The target was the pilin gene-inverting protein from Alphaproteobacteria, possibly a single domain of it: MLFEATGSYDSCLRRALAAAAIPFARVNPARARDFARATGRLAKTDAIDAQMLAAMARSLRPACTSTPSLEREALARLHKRRDQLVLMRKQERTRLVAIDDPIIIEDIEAHIAWLAKQIAEIERQISALIKASAQLTEDQTLLRSIPGIGPVAAATLSALMPELGCLSPKSVAAMAGLAPFNVDSGQFRGRRIIKGGRRRVREALYMAAVSAIRSAHRFAQIYKAMINAGKPAKVAIIAIARKILVTANAIIRDKKPFHP

The starting binder was a nanobody (VHH): QVQLQESGGGLVQAGGSLRLSCAASGSSFRFFVMGWYRQAPGKEREFVATIFLSGITIYADSVKGRFTISRDNAKNTVYLQMNSLKPEDTAVYYCAVDDGDDFDEDDEDDYWGQGTQVTVSS

Structure prediction before any mutation:
């Protein structure tokens, strides 16, 4: 992701420069636009003003000022490839439901087996990359302490939410598309804008929420209470996913493992 | 357009068993969440059981150990095996499914069946 290093501006770096009152001569339009969309400010694509830079600085902690490491960029690339392979496998499994021709079934099943092998290889490479980085290893250990977060979800959060630990609870939920609604009146506008950019994060957190409901009594009780109050099942799961995300943000921020 | 058809209800004596099923038609994708709910006369609809696409299950405390939810993903069908039935299990039983496995908080509406009557006599 060389673009982030050259024409890019890490949200953390912009905050440190704004907080230190240092003028920055170079601005990454893509990161600024992502921040503007997440905050509900749909700024012009050709300009970023000091007001938006100050808003970015206020939303993120000053300690979150570094450009993403080469290891985080490599992790993001590997995770993207894994997600592509998983999608291909899902598509083949869907086709298999409708097919009754034995020759075509055998062909599809062979392709699914090959995809499973490639997914496992990418997962091994992701694990090796994490183990080679002290920072990624620490983050993974902290994230996996949360009920429901396994290795895949933890890697997804690290790869696709570099802002984790750097945002307020409301802001982090909005960035992931899990905020309940009227965020644009306060902080972020954003379901539609964020939805396209962070879908994989939402999927990982949704799956983590289901796992947490199984593995932690308190999350099961929250689910049951919401369902009995008449909430749709997806609304209940999203509420738990949001709680998990806010917890993950605090754990990364504070560098302290989950405590019930 | 998703349509749900419950079946398997009826009259049974206390201690008996019934197996409900609910087939979803009109959709080509698997539902992330399938569940059973019930509504006794004069009472609000209450949760009975949920099964996720992964196979993870959650039960209301009042039915845990007596009821078993299961699903057949190839047929988009959810089942409720009800054992050791009690008169207080008498209700109209509804199945419900989400609108797909698109993980989007904008998906607020579940699809509901029309219900099947279960009556447990003393």
């Amino acid at each position: 992701m060389l673009f982030e290093a050259t024409g890019s501006y890490d949200s953390c770096l912009r905050r440190a420069l704004a907080a230190a009152a240092i003028p920055f001569a170079r601005v990454n339009p893509a990161r600024a636009r992502d921040f503007a969309r997440a905050t509900g400010r749909l700024a012009k694509t050709d300009a970023i003003d000091a007001q938006m830079l100050a808003a970015m600085a206020r939303s993120l902690r000053p300690a979150c000022t570094s450009t993403p490491s080469l290891e985080r960029e490599a992790l993001a690339r590997l995770h993207k490839r894994r997600d592509q392979l998983v999608l291909m496998r899902k598509q083949e499994r869907t086709r298999l439901v409708a097919i009754d021709d034995p020759i075509i079934i055998e062909d599809i099943e062979a392709h699914i087996a090959w995809l499973a092998k490639q997914i496992a290889e990418i997962e091994r490479q992701i694990s090796a990359l994490i183990k080679a980085s002290a920072q990624l290893t620490e983050d993974q250990t902290l994230l996996r302490s949360i009920p429901g977060i396994g290795p895949v979800a933890a890697a997804t959060l690290s790869a696709l939410m570099p802002e984790l630990g750097c945002l307020s609870p409301k802001s982090v939920a909005a960035m992931a598309g899990l905020a309940p609604f009227n965020v644009d009146s306060g902080q972020f506008r954003g379901r539609r804008i964020i939805k396209g950019g962070r879908r994989r994060v939402r999927e990982a957190l949704y799956m983590a929420a289901v796992s947490a409901i199984r593995s932690a009594h308190r999350f099961a009780q929250i689910y049951k209470a919401m369902i009995n109050a008449g909430k749709p099942a997806k609304v209940a799961i999203i509420a738990i996913a949001r709680k998990i995300l806010v917890t993950a943000n605090a754990i990364i921020r504070d560098k302290k493992p989950f405590h019930p | 357009q998703v349509q749900l058809q419950e079946s398997g209800g009826g009259l049974v004596q206390a201690g008996g068993s019934l197996r409900l099923s609910c087939a979803a038609s009109g959709s080509s994708f698997r539902f992330f969440v399938m569940g059973w709910y019930r509504q006794a006369p004069g009472k609000e609809r209450e949760f009975v059981a949920t099964i996720f696409l992964s196979g993870i299950t959650i039960y209301a405390d009042s039915v845990k150990g007596r009821f078993t939810i299961s699903r057949d993903n190839a047929k988009n069908t959810v089942y409720l095996q009800m054992n050791s039935l009690k008169p207080e299990d008498t209700a109209v039983y509804y199945c419900a499914v989400d609108d797909g496995d698109d993980f989007d908080e904008d998906d607020e509406d579940d699809y509901w069946g029309q219900g099947t009557q279960v009556t447990v006599s003393s």

The site was largely helical. The target's Tyr206, Met207, Val210, Ile213, Tyr223, Ile227 and Ile237 offered hydrophobic surface, bordered by the basic Arg202, Arg214, Lys224 and Lys234. The nanobody met it with framework residues and all three binding loops, CDR1, CDR2 and the acidic CDR3. Residues are numbered sequentially along each chain, not by an antibody scheme. All structures and binding effects here were computed, and none should be taken as a measurement.

With Arg30→Lys/Phe52→Leu/Glu105→Ser, the binder was predicted to grip the target far worse than the starting design, which remained the current lead. The mutant could not be placed reliably. Binder Arg30 and Glu105 had only grazed the target, whereas Phe52 in CDR2 had packed against target Val210, Tyr223 and Ile237. Losing that ring's fit was a plausible cause, though the edits were not separated.

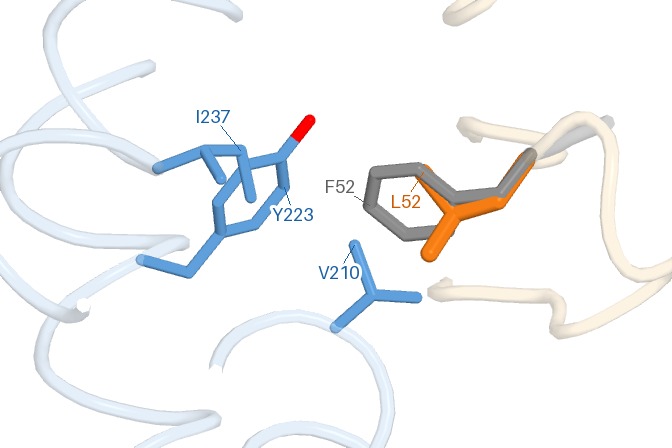
Phe52→Leu is overlaid on the earlier pose near Val210, Tyr223 and Ile237, with the old side chain gray, the new one orange and target residues blue. Dashes in these pictures mark polar contacts in a single prediction; the description keeps to bonds found in a majority of the models.

The Tyr59→Arg/Asp102→Gln/Asp104→Ser mutant was modelled as binding more loosely and was dropped. Binder Tyr59 and Asp102 had made backbone hydrogen bonds with target Lys224 and Lys234 respectively, while Asp104 had brushed Ile238. No dependable pose emerged. Removing acids and adding an arginine may have suited this basic surface poorly.

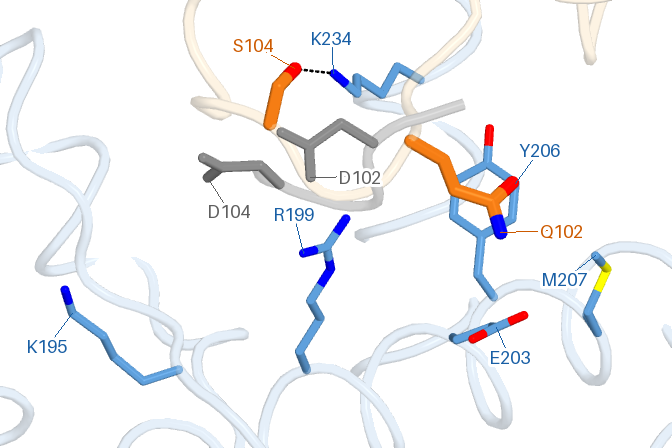
Asp102→Gln and Asp104→Ser are shown with target Lys195, Arg199, Glu203 and Lys234.

For Phe32→Tyr/Ile58→Asn/Glu105→Pro, predicted binding suffered badly, and the mutant was discarded with its pose unresolved. Binder Phe32 in CDR1 had rested on target Tyr206, Met207 and Val210, and Ile58 in CDR2 on Ile213, Tyr223 and Lys224. The edits added polarity to both greasy contacts and constrained the CDR3 backbone with proline. Any of these could have contributed.

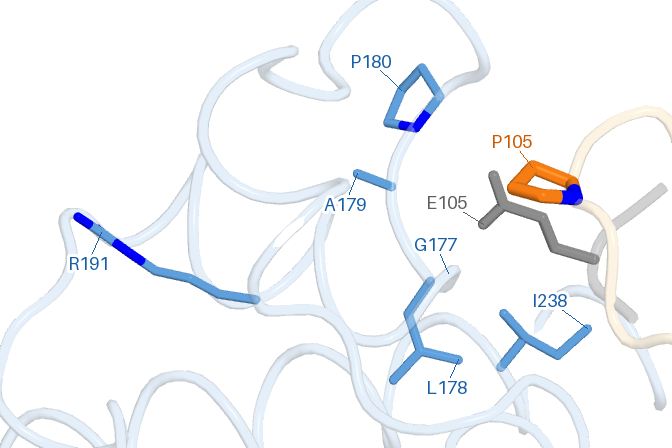
Glu105→Pro is shown with target Gly177, Leu178, Ala179 and Ile238.

Versus the current lead, Ile58→Leu was predicted to be the stronger binder, and it took over. Leucine lay against the same target residues, Ile213, Tyr223 and Lys224, while the binder's framework Phe47 lost its contact with Tyr223. The contacts alone did not explain the gain. Leucine branches farther from the backbone than isoleucine and perhaps settled more comfortably there.

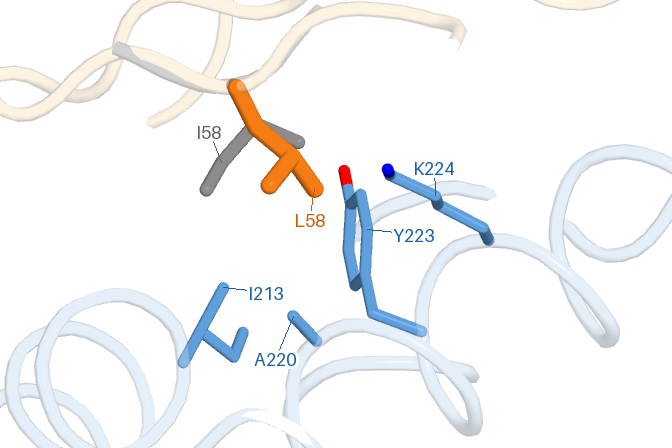
Ile58→Leu is shown with target Ile213, Ala220, Tyr223 and Lys224.

In the presence of Asp101→His, computed binding appeared unaffected, so the edit was not kept. The CDR3 aspartate had scarcely reached target Lys234, and the histidine formed a backbone hydrogen bond with it. Elsewhere, binder Phe32 came away from target Tyr206. The two changes may have cancelled.

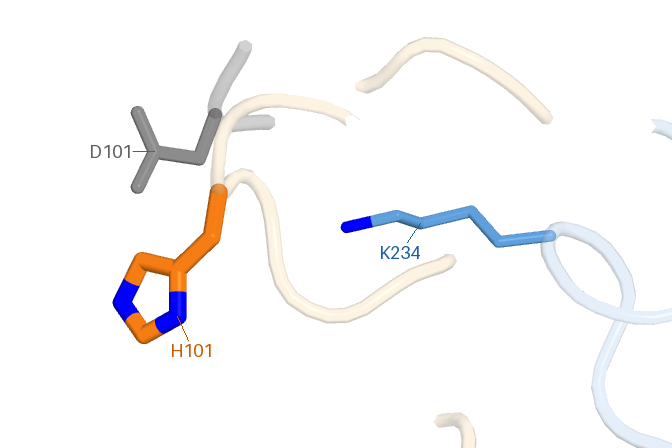
Asp101→His is shown with target Lys234.

According to the structural model, Ser54→Gln decreased binding, and the current lead stood. The CDR2 serine had lightly touched target Val210, and glutamine added only a glancing contact with Met207. The pose shifted, and binder Asp102 lost its backbone hydrogen bond with target Lys234. In this setting, the longer side chain apparently disturbed more than it supplied.

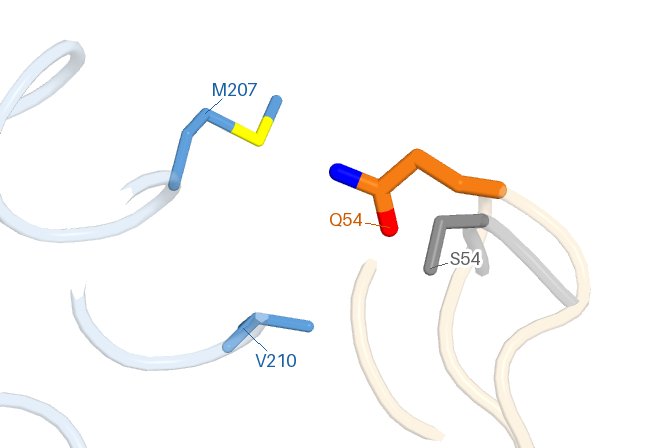
Ser54→Gln is shown with target Met207 and Val210.

With Phe32→Leu, the binder was expected to grip the target far worse, and the edit was set aside. The ring had packed on target Tyr206 and Met207, and without it the model found no convincing arrangement. Leucine is hydrophobic too, but it presumably could not replace that broad aromatic surface in the interface as it then stood.

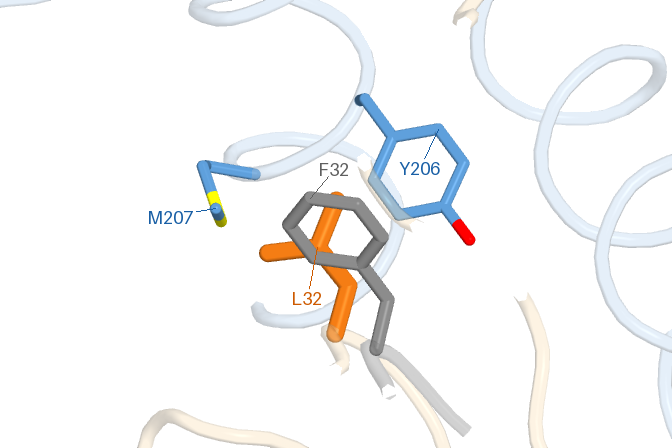
Phe32→Leu is shown with target Tyr206 and Met207.

The Phe52→Trp mutant was predicted to bind far more loosely and was rejected. Its placement was too uncertain to reveal new contacts. Phenylalanine had fitted among target Val210, Tyr223 and Ile237, where the larger indole may have lacked room. Together with the earlier mutant carrying leucine here, this suggested a need for a particular size and shape.

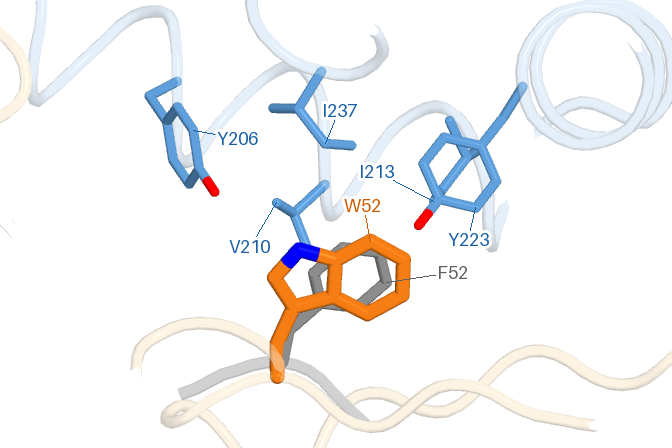
Phe52→Trp is shown with target Tyr206, Val210, Ile213, Tyr223 and Ile237.

On introducing Leu58→Pro, modelled binding fell sharply, so leucine stayed. No trustworthy pose replaced the one in which it had covered target Ile213, Tyr223 and Lys224. Proline has less reach and lacks a backbone amide hydrogen, so it may have both given up that packing and distorted the end of CDR2.

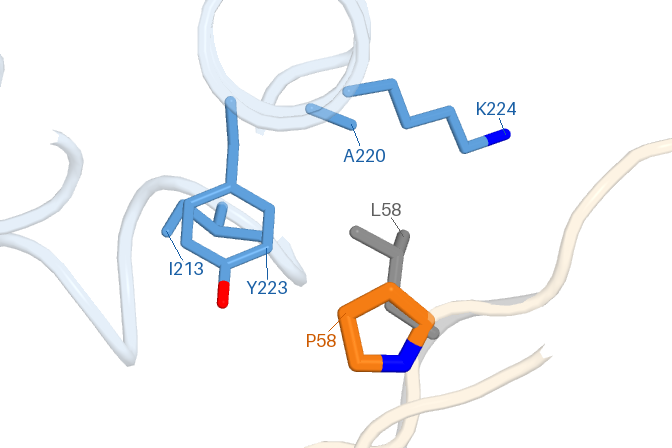
Leu58→Pro is overlaid on the earlier pose with target Ile213, Ala220, Tyr223 and Lys224.

Against the current lead, Phe32→Leu/Asp104→Glu/Glu105→Phe was the stronger binder in the prediction, and all three edits were carried forward. Binder Glu105 had touched target Gly177 and formed a salt bridge with Arg198. Phenylalanine instead packed against Leu178, Arg202, Tyr206 and Ile238. Binder Glu104 made a backbone hydrogen bond with target Lys234, which aspartate had only skimmed. Leu32 no longer packed on target Met207, but held Tyr206 through packing and a backbone hydrogen bond.

Elsewhere, binder Val33 reached target Ile237, Phe52 reached Ile213, and Asp102 exchanged its bond with Lys234 for a salt bridge with Arg199. Since Phe32→Leu had fared so poorly alone, the CDR3 edits probably compensated for it, perhaps through the new ring beside Tyr206. Their separate contributions remained unknown.

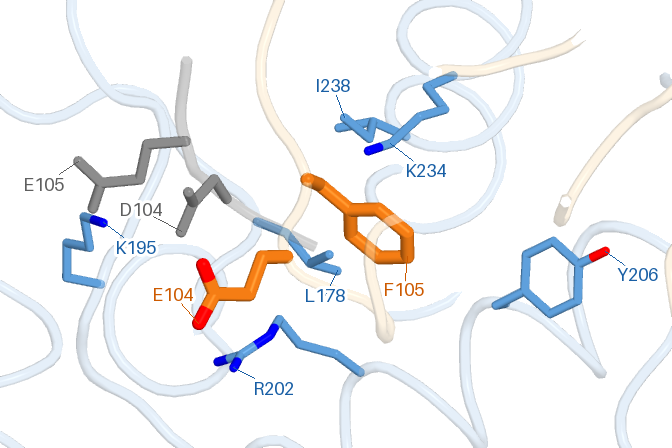
Glu105→Phe and Asp104→Glu are shown with target Leu178, Arg202, Tyr206, Lys234 and Ile238, the old binder overlaid on the new pose.

In the presence of Ile56→Phe/Phe103→Arg/Glu104→Leu, predicted binding was greatly diminished, and the mutant, lacking a credible pose, was abandoned. Binder Ile56 had packed on target Val210 and Arg214. Phe103 had lain against Glu203 and Tyr206, with a backbone hydrogen bond to Arg202, and Glu104 had bonded with Lys234. Bulk in CDR2, a lost ring or a more positive CDR3 could each have hurt.

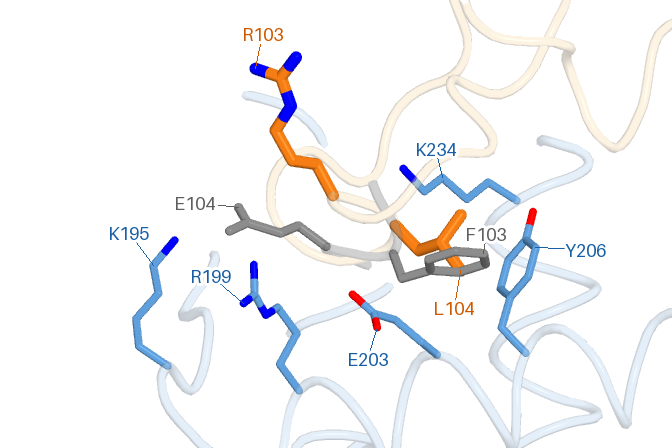
Glu104→Leu and Phe103→Arg are shown with target Arg199, Glu203, Tyr206 and Lys234.

According to the model, Ile56→Phe alone greatly decreased binding, and it was not retained. Again the binder had no well-defined position. The compact isoleucine had sat against target Val210 and Arg214, where a rigid ring may have crowded the helix. This edit could have accounted for the preceding result, leaving the effects at binder positions 103 and 104 unsettled.

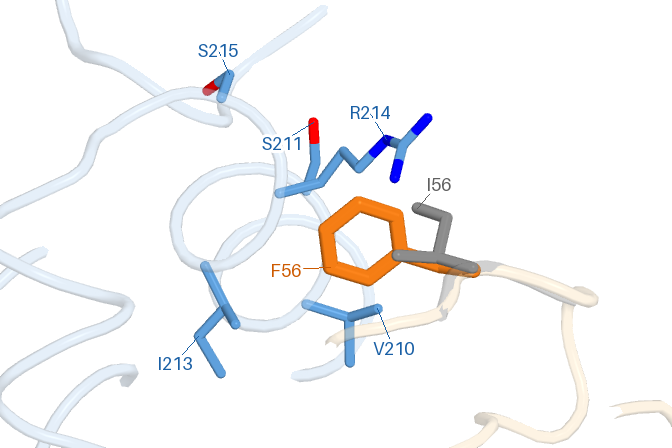
Ile56→Phe is overlaid on the earlier pose with target Val210, Ser211, Ile213 and Arg214.

With Ser54→Gln/Asp106→Asn/Glu108→Met, the binder was predicted to grip better, and this mutant became the current lead. Binder Glu108 had barely met target Pro232, whereas methionine packed among Phe181, Lys234, Val235 and Ile238. Gln54 now rested on target Met207. Asn106 gave up the aspartate's salt bridge with Lys234 and only grazed Arg192.

Binder Arg30 gained a salt bridge with target Glu203, and Glu104 traded its bond with Lys234 for a salt bridge with Arg199. Phe105 left Tyr206 and picked up Lys234. A flexible, nonpolar methionine filling a mostly hydrophobic patch was an appealing explanation, especially as Ser54→Gln alone had been unfavorable earlier, but no mutant isolated it.

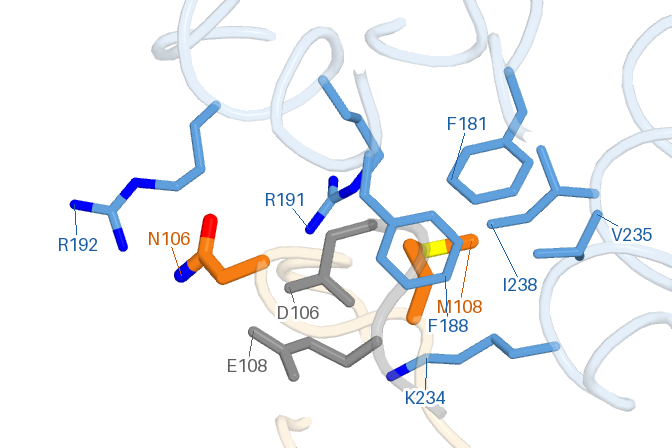
Glu108→Met and Asp106→Asn are shown with target Phe181, Arg192, Lys234, Val235 and Ile238.

The Asp107→Asn mutant was computed to bind about as well as the current lead and was not adopted. Both CDR3 residues made a backbone hydrogen bond with target Lys234, which suggested that this contact did not need the charge. Binder Arg30 lost its salt bridge with target Glu203 at no evident cost.

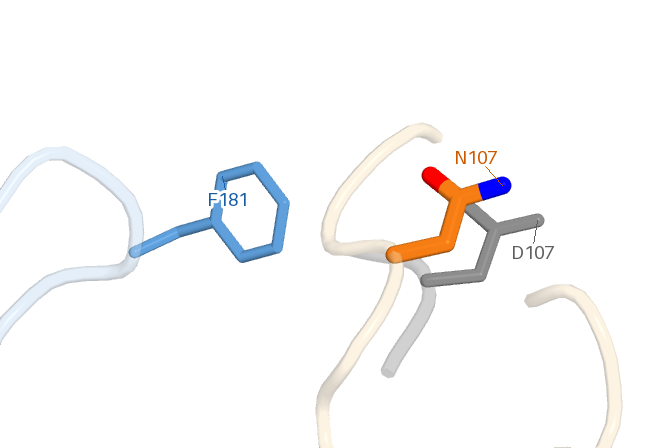
Asp107→Asn is shown with target Phe181.

The best design overall carried Phe32→Leu/Ser54→Gln/Ile58→Leu/Asp104→Glu/Glu105→Phe/Asp106→Asn/Glu108→Met. It was predicted to bind far better than the start, although confidence in its interface was only moderate.

Its sequence was: QVQLQESGGGLVQAGGSLRLSCAASGSSFRFLVMGWYRQAPGKEREFVATIFLQGITLYADSVKGRFTISRDNAKNTVYLQMNSLKPEDTAVYYCAVDDGDDFEFNDMDDYWGQGTQVTVSS

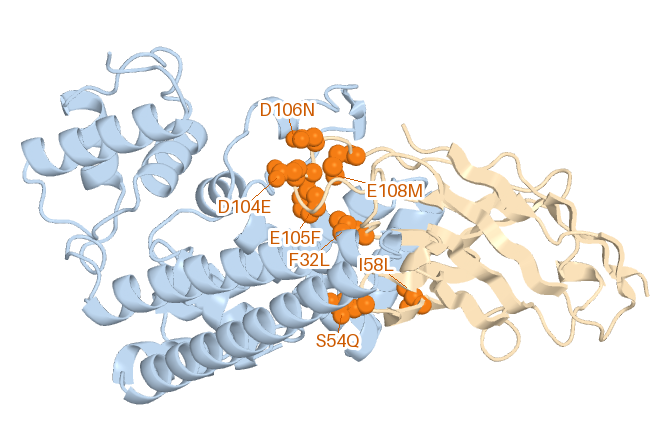
The final complex is shown with the target pale blue, the binder pale orange and the side chains that differ from the start as orange spheres.

The predictions favored closely fitted hydrophobic side chains in CDR2: Phe52, Ile56 and Leu58 against target Val210, Ile213 and Tyr223, with framework Tyr37 and Phe47 alongside on Ile227. In CDR3, they favored combinations placing Phe105 and Met108 against the patch formed by target Leu178, Phe181, Val235 and Ile238, while Phe103 stayed on Tyr206. Acids remained where they met the target's basic residues, with binder Asp61 at Lys224, Asp99 and Asp101 at Lys234, and Asp102 and Glu104 at Arg199, though the charges at 101 and 107 each seemed dispensable when tested.

The predictions argued against larger rings at binder positions 52 and 56, against proline at 58, and, less directly, against removing acids while adding arginine. Leu32 and Gln54 were favored only alongside CDR3 edits, so neither should be transferred to another design on its own.